# Editing a minibinder against a Sphingopyxis protein

How can a small protein grip a surface where greasy and aromatic side chains lie among acidic ones? Covering hydrophobic groups is favorable, but taking water away from a carboxylate is costly unless a polar partner replaces it. This site, spread over helices, strands and a loop, poses both problems at once.

The target is a regulator of ribonuclease activity B domain-containing protein from Sphingopyxis, possibly a single domain of it.

Target sequence: MLSIIAAAGILSMSLNQVPIAAERLAKEEMSDAEIVSALRDAGDVPNTVRTVSVYFAGEDGPINRLKGDAISLGWRLADVSDANGTLYLWLEREQSTTPEDLARLRQDTLRMEAHYKVKYDGWETSVEAANY

Starting binder, 80 residues: RIRIEIEELPPGDVRQINILDEDGNLLSKPIVYRSDRPPDERIEVFDADDPEDMERLRRYTRRGGPLFERIERLIAELRR

Predicted starting complex, target first:
């Protein structure tokens, strides 16, 4: 279920009412904890805003519908590629790696997965250490 | 000469991608991601100028996936 929010003359969409299966959310939370551990061990500063990239895979119709809505959902389109009949969609946004921002990332991406009937294929980001 | 190094970060399936010069200096910020592919070795090294290595990298990062394209874009940017 999509909602339209008008703020400062900008139309956006929200998937806040889209349900996520508890098992799917718990699985992704466990996966995210491993990435976070690696980031912290590499010296990542949690509060630093950086580009986070997320990946979806699916059939042409579903992926193109998500692609068409991506900006309204708050994402930049980075690329679309085709591999053996599967489309891969690469979206980006600016955020931190704090637990709060990652929890929001998890909710947003899994809602996109459920609503558009695509497969969320994880996220990646750069290590943002203080000495960079 | 640019090298790509993909390092397994224990414990688990997390990988770190380092892009390095000949002297081992980082040319970009490391990238961290989770892989569903079992590693053949703890560290895999790829020569960015060797087509055979780049094809091996493509297979290592899951053929046709956006991660390989991101690495290619970083290398192209560094060569500019």
């Amino acid at each position: 279920m999509l909602s339209i929010i008008a703020a400062a003359g900008i139309l956006s969409m929200s998937l806040n009412q889209v349900p996520i299966a508890a098992e799917r959310l718990a699985k992704e939370e466990m996966s995210d904890a491993e990435i976070v551990s690696a980031l912290r061990d590499a010296g990542d500063v949690p509060n630093t805003v950086r580009t986070v990239s997320v990946y979806f895979a699916g059939e042409d119709g579903p992926i193109n519908r998500l692609k068409g809505d991506a900006i309204s959902l708050g994402w930049r389109l980075a690329d679309v590629s085709d591999a053996n009949g599967t489309l891969y969609l690469w979206l980006e946004r600016e955020q931190s790696t704090t637990p709060e921002d990652l929890a929001r990332l998890r909710q947003d991406t899994l809602r996109m997965e459920a609503h558009y009937k695509v497969k969320y294929d994880g996220w990646e980001t750069s290590v943002e250490a203080a000495n960079y | 000469r640019i090298r790509i190094e993909i390092e397994e970060l224990p414990p688990g399936d997390v990988r770190q991608i380092n892009i390095l010069d000949e002297d081992g200096n980082l040319l970009s910020k490391p990238i961290v991601y989770r892989s569903d592919r079992p590693p053949d070795e703890r560290i895999e090294v790829f020569d960015a100028d060797d087509p055979e290595d780049m094809e091996r990298l493509r297979r290592y990062t899951r053929r046709g996936g956006p991660l390989f394209e991101r690495i290619e874009r970083l290398i192209a940017e560094l060569r500019r």

All structures and binding effects here come from computation, not measurement. Each step edits the running best and is compared with it.

## Step 1: Val32→Trp

Problem: How does a much bulkier side chain fare in the binder's third strand?

Solution: The result is a large predicted loss. Val32 rests against target Leu39 and forms a backbone hydrogen bond with target Thr125. The variant cannot be placed reliably, so crowding of this strand pairing by the indole is only an inference.

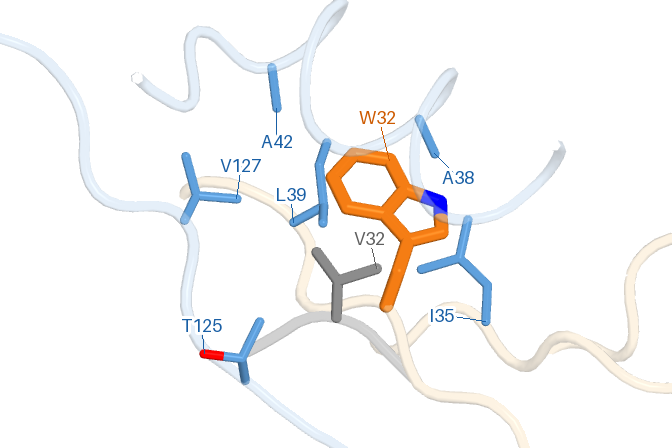
Val32→Trp near target Leu39 and Thr125, with the old side chain gray, the new one orange and target residues blue. Dashes in these pictures mark polar contacts in a single prediction; the text goes by what most predictions agree on, which may be fewer bonds.

## Step 2: Val32→Lys + Arg73→Leu

Problem: What if the binder's third strand gains a charge while its second helix loses one?

Solution: A large loss is predicted, with no dependable binding geometry. Lysine would bring charge to Val32's greasy contact with target Leu39, whereas Arg73 only grazes target Ala78 and Trp90. Position 32 is the likelier cause, though the edits are not separated.

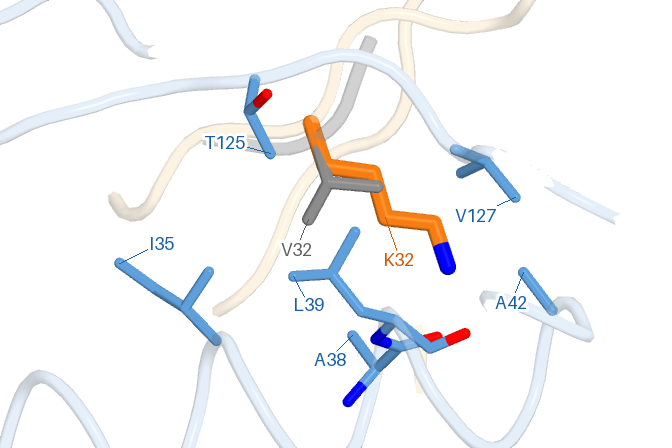
Val32→Lys, laid onto the earlier design's pose, near target Leu39 and Thr125.

## Step 3: Leu26→Met

Problem: Does a more flexible hydrophobic residue matter in this binder loop?

Solution: Predicted binding is essentially unchanged. Leu26 only brushes target Tyr132, and methionine finds no lasting partner, which suggests a peripheral position.

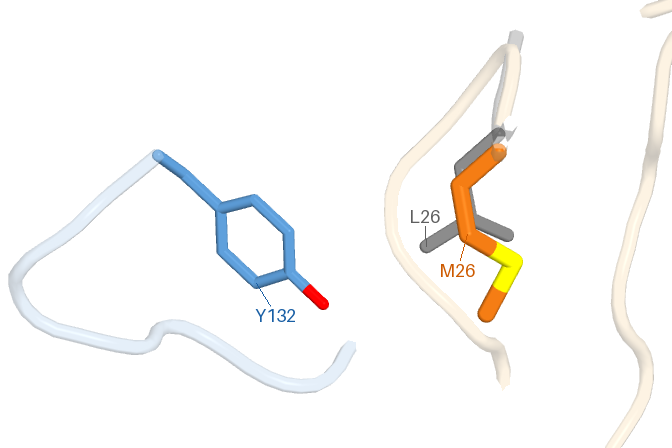
Leu26→Met with target Tyr132.

## Step 4: Arg34→Asn

Problem: What follows when a short amide replaces arginine in the binder's third strand?

Solution: The prediction hardly moves. Arg34 forms a salt bridge with target Glu34, hydrogen-bonds to target Ser31 and lies against target Ile35. Asparagine keeps the latter two contacts, so the bridge appears dispensable.

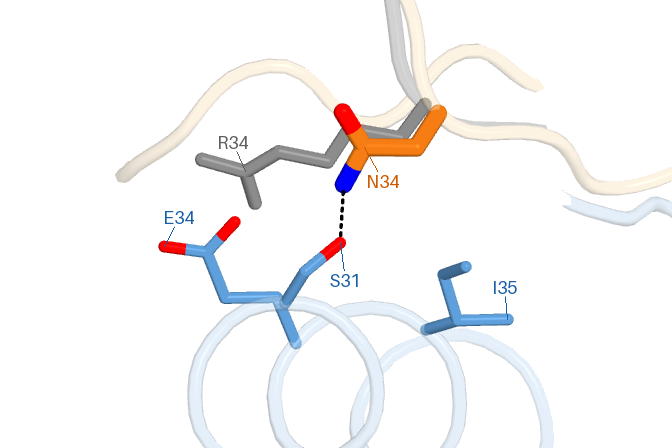
Arg34→Asn beside target Ser31, Glu34 and Ile35.

## Step 5: Lys29→His + Gly64→Gln

Problem: How do an imidazole and an amide fare in two binder loops?

Solution: There is no clear predicted change. His29 trades lysine's salt bridge with target Glu128 for a hydrogen bond and stays against target Tyr132. Gln64 gives up glycine's backbone hydrogen bond to target Ser81, at no evident net cost.

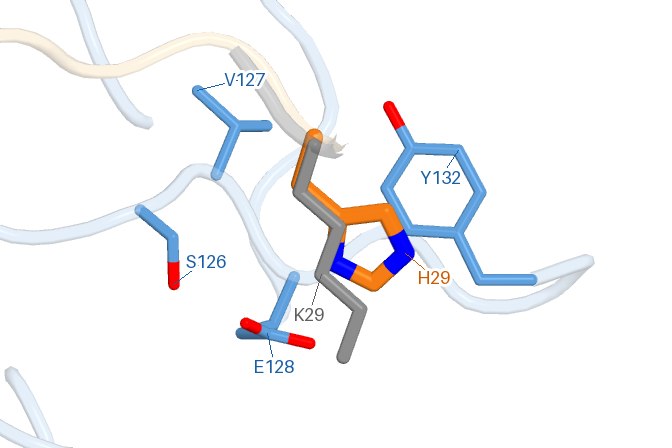
Lys29→His near target Glu128 and Tyr132.

## Step 6: Arg34→Pro

Problem: What does proline do at binder position 34?

Solution: It brings a predicted loss. Contact with target Ile35 survives, but the polar bonds to target Ser31 and Glu34 both vanish, whereas asparagine keeps one. Proline's constrained backbone may also suit the strand poorly.

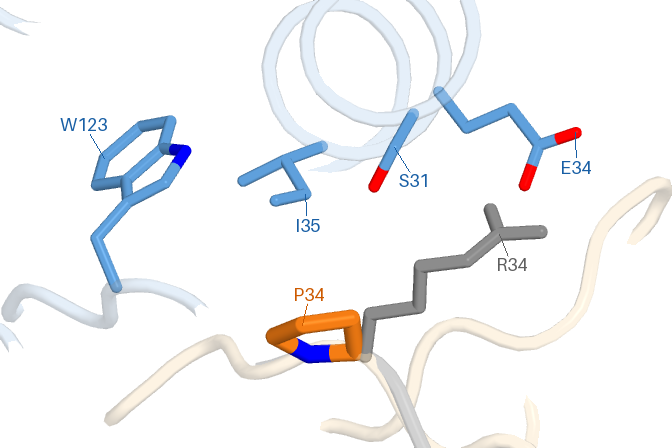
Arg34→Pro beside target Ser31, Glu34 and Ile35.

## Step 7: Lys29→Glu + Glu69→Asp

Problem: What happens when a binder loop reverses a charge and an acid in the second helix shortens?

Solution: The pair gives a large predicted loss, and the complex cannot be modelled with confidence. Glu29 would face target Glu128, plausibly turning a salt bridge into repulsion. Asp69 retains a negative charge already close to target Asp79, and its share of the loss is unknown.

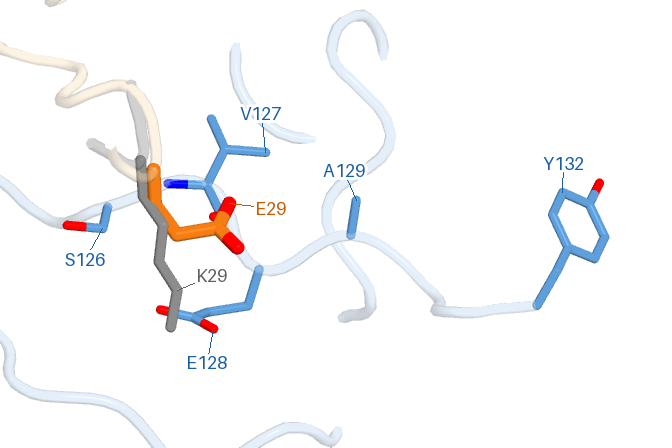
Lys29→Glu near target Glu128 and Tyr132.

## Step 8: Arg34→Trp

Problem: How does a large aromatic ring fare at binder position 34?

Solution: Predicted binding stays about level. Tryptophan lies along target Ser31, Glu34 and Ile35, with a hydrogen bond to Glu34 replacing the salt bridge. Like asparagine, it keeps a polar link, which may matter more here than size or charge.

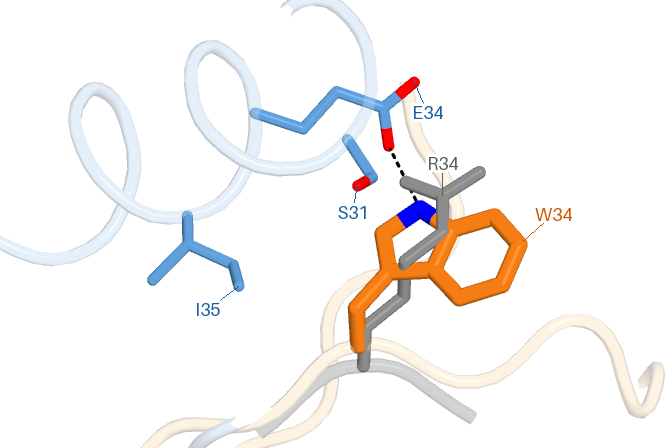
Arg34→Trp beside target Ser31, Glu34 and Ile35.

## Step 9: Leu9→Met + Leu26→Met

Problem: What do methionines in two binder loops achieve?

Solution: Neither gain nor loss is predicted. Met9 settles against target Ala38, which leucine only skims, while Met26 again has no stable partner. The small added contact seems to count for little.

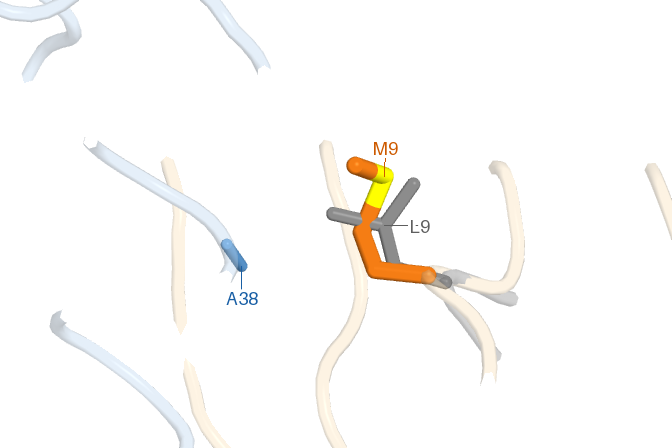
Leu9→Met with target Ala38.

## Step 10: Pro11→Gln + Arg42→Pro

Problem: What if one binder loop loses a proline and another acquires one?

Solution: This is a predicted gain, and both edits enter the running best. Pro11 makes no lasting contact, but Gln11 lies along target Glu34, Ser37 and Ala38 and hydrogen-bonds to target Ser37 and Asp41. An amide suits that polar helix face and probably contributes. Binder position 42 stays off the interface, though an indirect effect cannot be excluded.

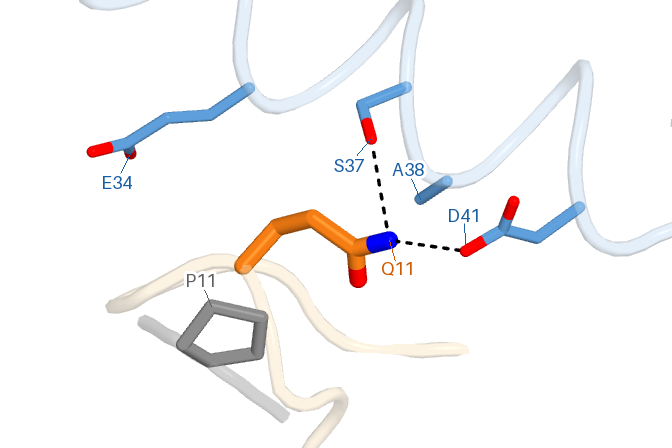
Pro11→Gln beside target Glu34, Ser37, Ala38 and Asp41.

## Step 11: Tyr33→Val + Arg34→Ile

Problem: How do two β-branched residues fare in the binder's third strand?

Solution: The predicted loss is large. Val33 contacts target Glu124, which tyrosine only grazes. Ile34 stays against target Ser31 and Ile35 but, like proline, makes no polar bond. That may contribute, as may removing the tyrosine ring.

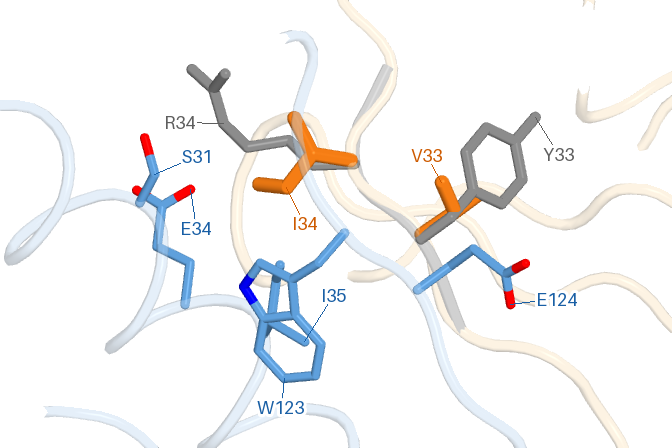
Tyr33→Val + Arg34→Ile near target Ser31, Glu34, Ile35 and Glu124.

## Step 12: Asn18→Asp + Arg70→Lys

Problem: What comes of adding an acid to the binder's second strand and swapping bases in its second helix?

Solution: Together they yield a predicted gain, and both are carried forward. Lys70, like arginine, lies against target Trp90 and forms a salt bridge with target Glu124. Binder position 18 has no persistent contact before or after. The contacts do not explain the gain.

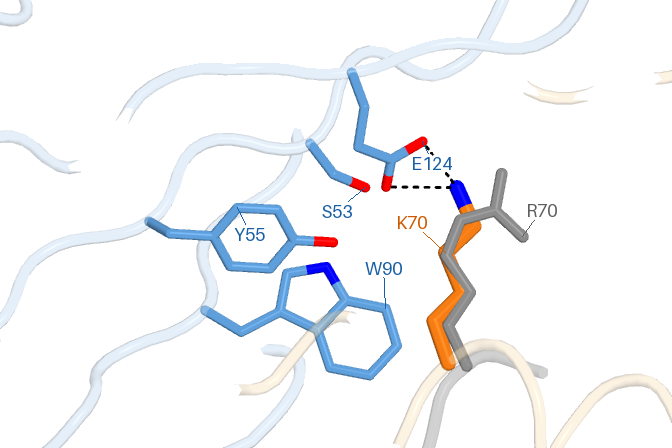
Arg70→Lys near target Trp90 and Glu124.

## Step 13: Ile31→Val + Lys70→Tyr

Problem: What if the binder's third strand sheds a methyl group and position 70 turns aromatic?

Solution: A large predicted loss follows. Val31 preserves isoleucine's contact with target Glu124. Tyr70 still meets target Trp90 but loses the salt bridge to Glu124. The missing positive charge is a plausible cause, although this pair cannot prove it.

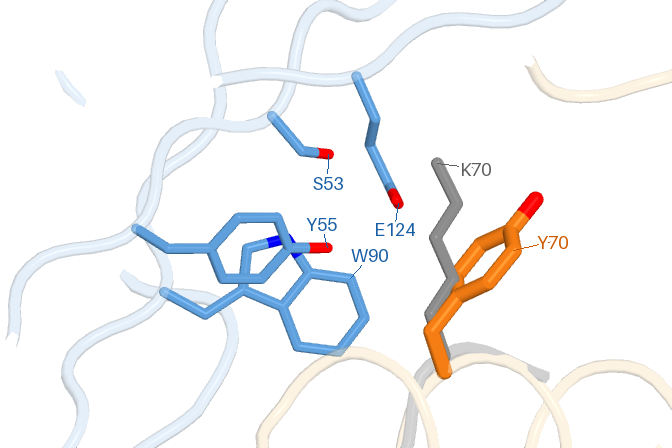
Lys70→Tyr near target Trp90 and Glu124.

## Step 14: Pro66→Leu

Problem: How does leucine compare with proline in the binder's second helix?

Solution: Leucine delivers a large predicted gain and joins the running best. Pro66 touches target Tyr55, Tyr88 and Trp90; Leu66 keeps these and reaches target Asp79, Ser81 and Leu89. Binder Arg63 also gains contact with target Tyr55 and a hydrogen bond to the backbone of target Asp121. The longer hydrophobic side chain probably covers this aromatic patch more fully.

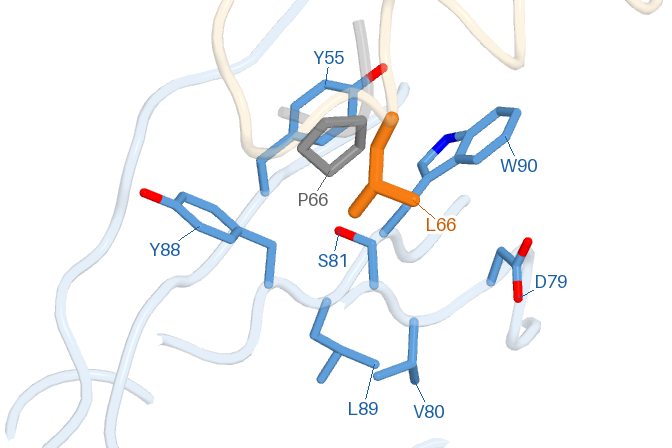
Pro66→Leu among target Tyr55, Asp79, Ser81, Tyr88, Leu89 and Trp90.

## Step 15: Gln16→Asn

Problem: Does shortening an amide in the binder's second strand matter?

Solution: The predicted effect is negligible. Gln16 has only a glancing contact with target Ala42, so little seems at stake when asparagine loses it.

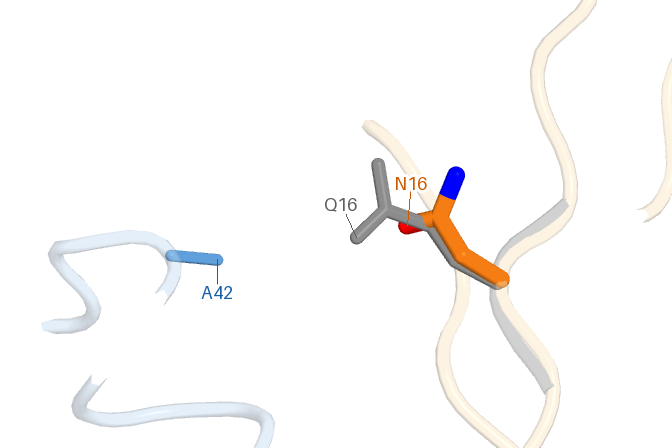
Gln16→Asn with target Ala42.

## Step 16: Pro30→Met

Problem: What does a flexible residue do just before the binder's third strand?

Solution: It causes a large predicted loss. Pro30 nestles against target Val127 and Tyr132, with a backbone hydrogen bond to Val127. Met30 merely brushes target Thr125 and Ser126, while binder Lys29 takes over the backbone bond and loses its packing against target Glu128. Proline's rigidity may hold this segment in register.

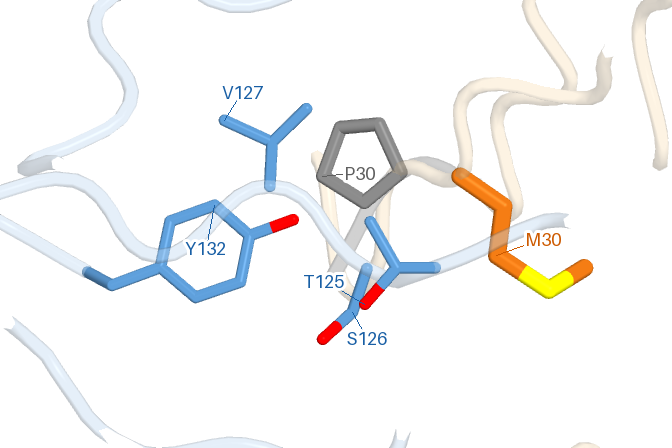
Pro30→Met near target Thr125, Ser126, Val127 and Tyr132.

## What this target wants from a binder

The overall best is the design from step 14, carrying Pro11→Gln + Asn18→Asp + Arg42→Pro + Pro66→Leu + Arg70→Lys. It shows a large predicted gain over the start and a confidently modelled interface.

Final binder: RIRIEIEELPQGDVRQIDILDEDGNLLSKPIVYRSDRPPDEPIEVFDADDPEDMERLRRYTRRGGLLFEKIERLIAELRR

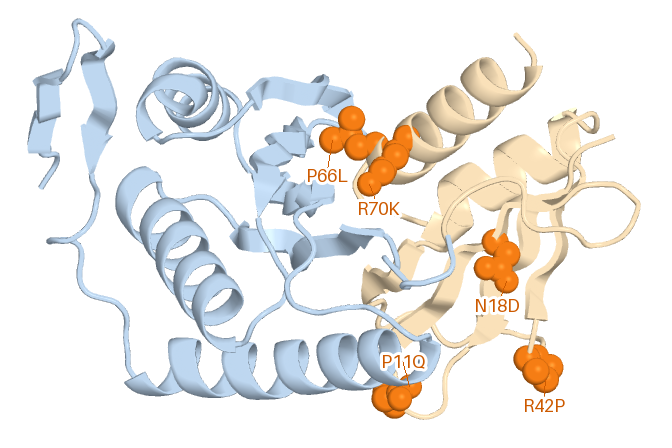
The final complex, with the target pale blue, the binder pale orange and side chains that differ from the start as orange spheres.

The predictions favor a binder that pairs its backbone with target Thr125 and Val127, using proline at position 30 and a compact hydrophobic residue, valine, at 32. On the binder's helix, they favor leucine at 66 against target Tyr55, Tyr88 and Trp90, the clearest gain from a single edit.

Around these anchors, they favor polar partners for the target's acids: glutamine at binder position 11 for Asp41, lysine or histidine at 29 for Glu128, and a positive side chain at 70 for Glu124, though this evidence comes from paired edits. Binder position 34 accepts varied side chains that keep a polar bond to target Ser31 or Glu34, while positions 9, 16 and 26 tolerate the conservative swaps tried.

The predictions argue against methionine at binder position 30, tryptophan at 32 and proline at 34. Less certainly, because other edits accompany them, they also disfavor glutamate at 29, lysine at 32, isoleucine at 34 and tyrosine at 70.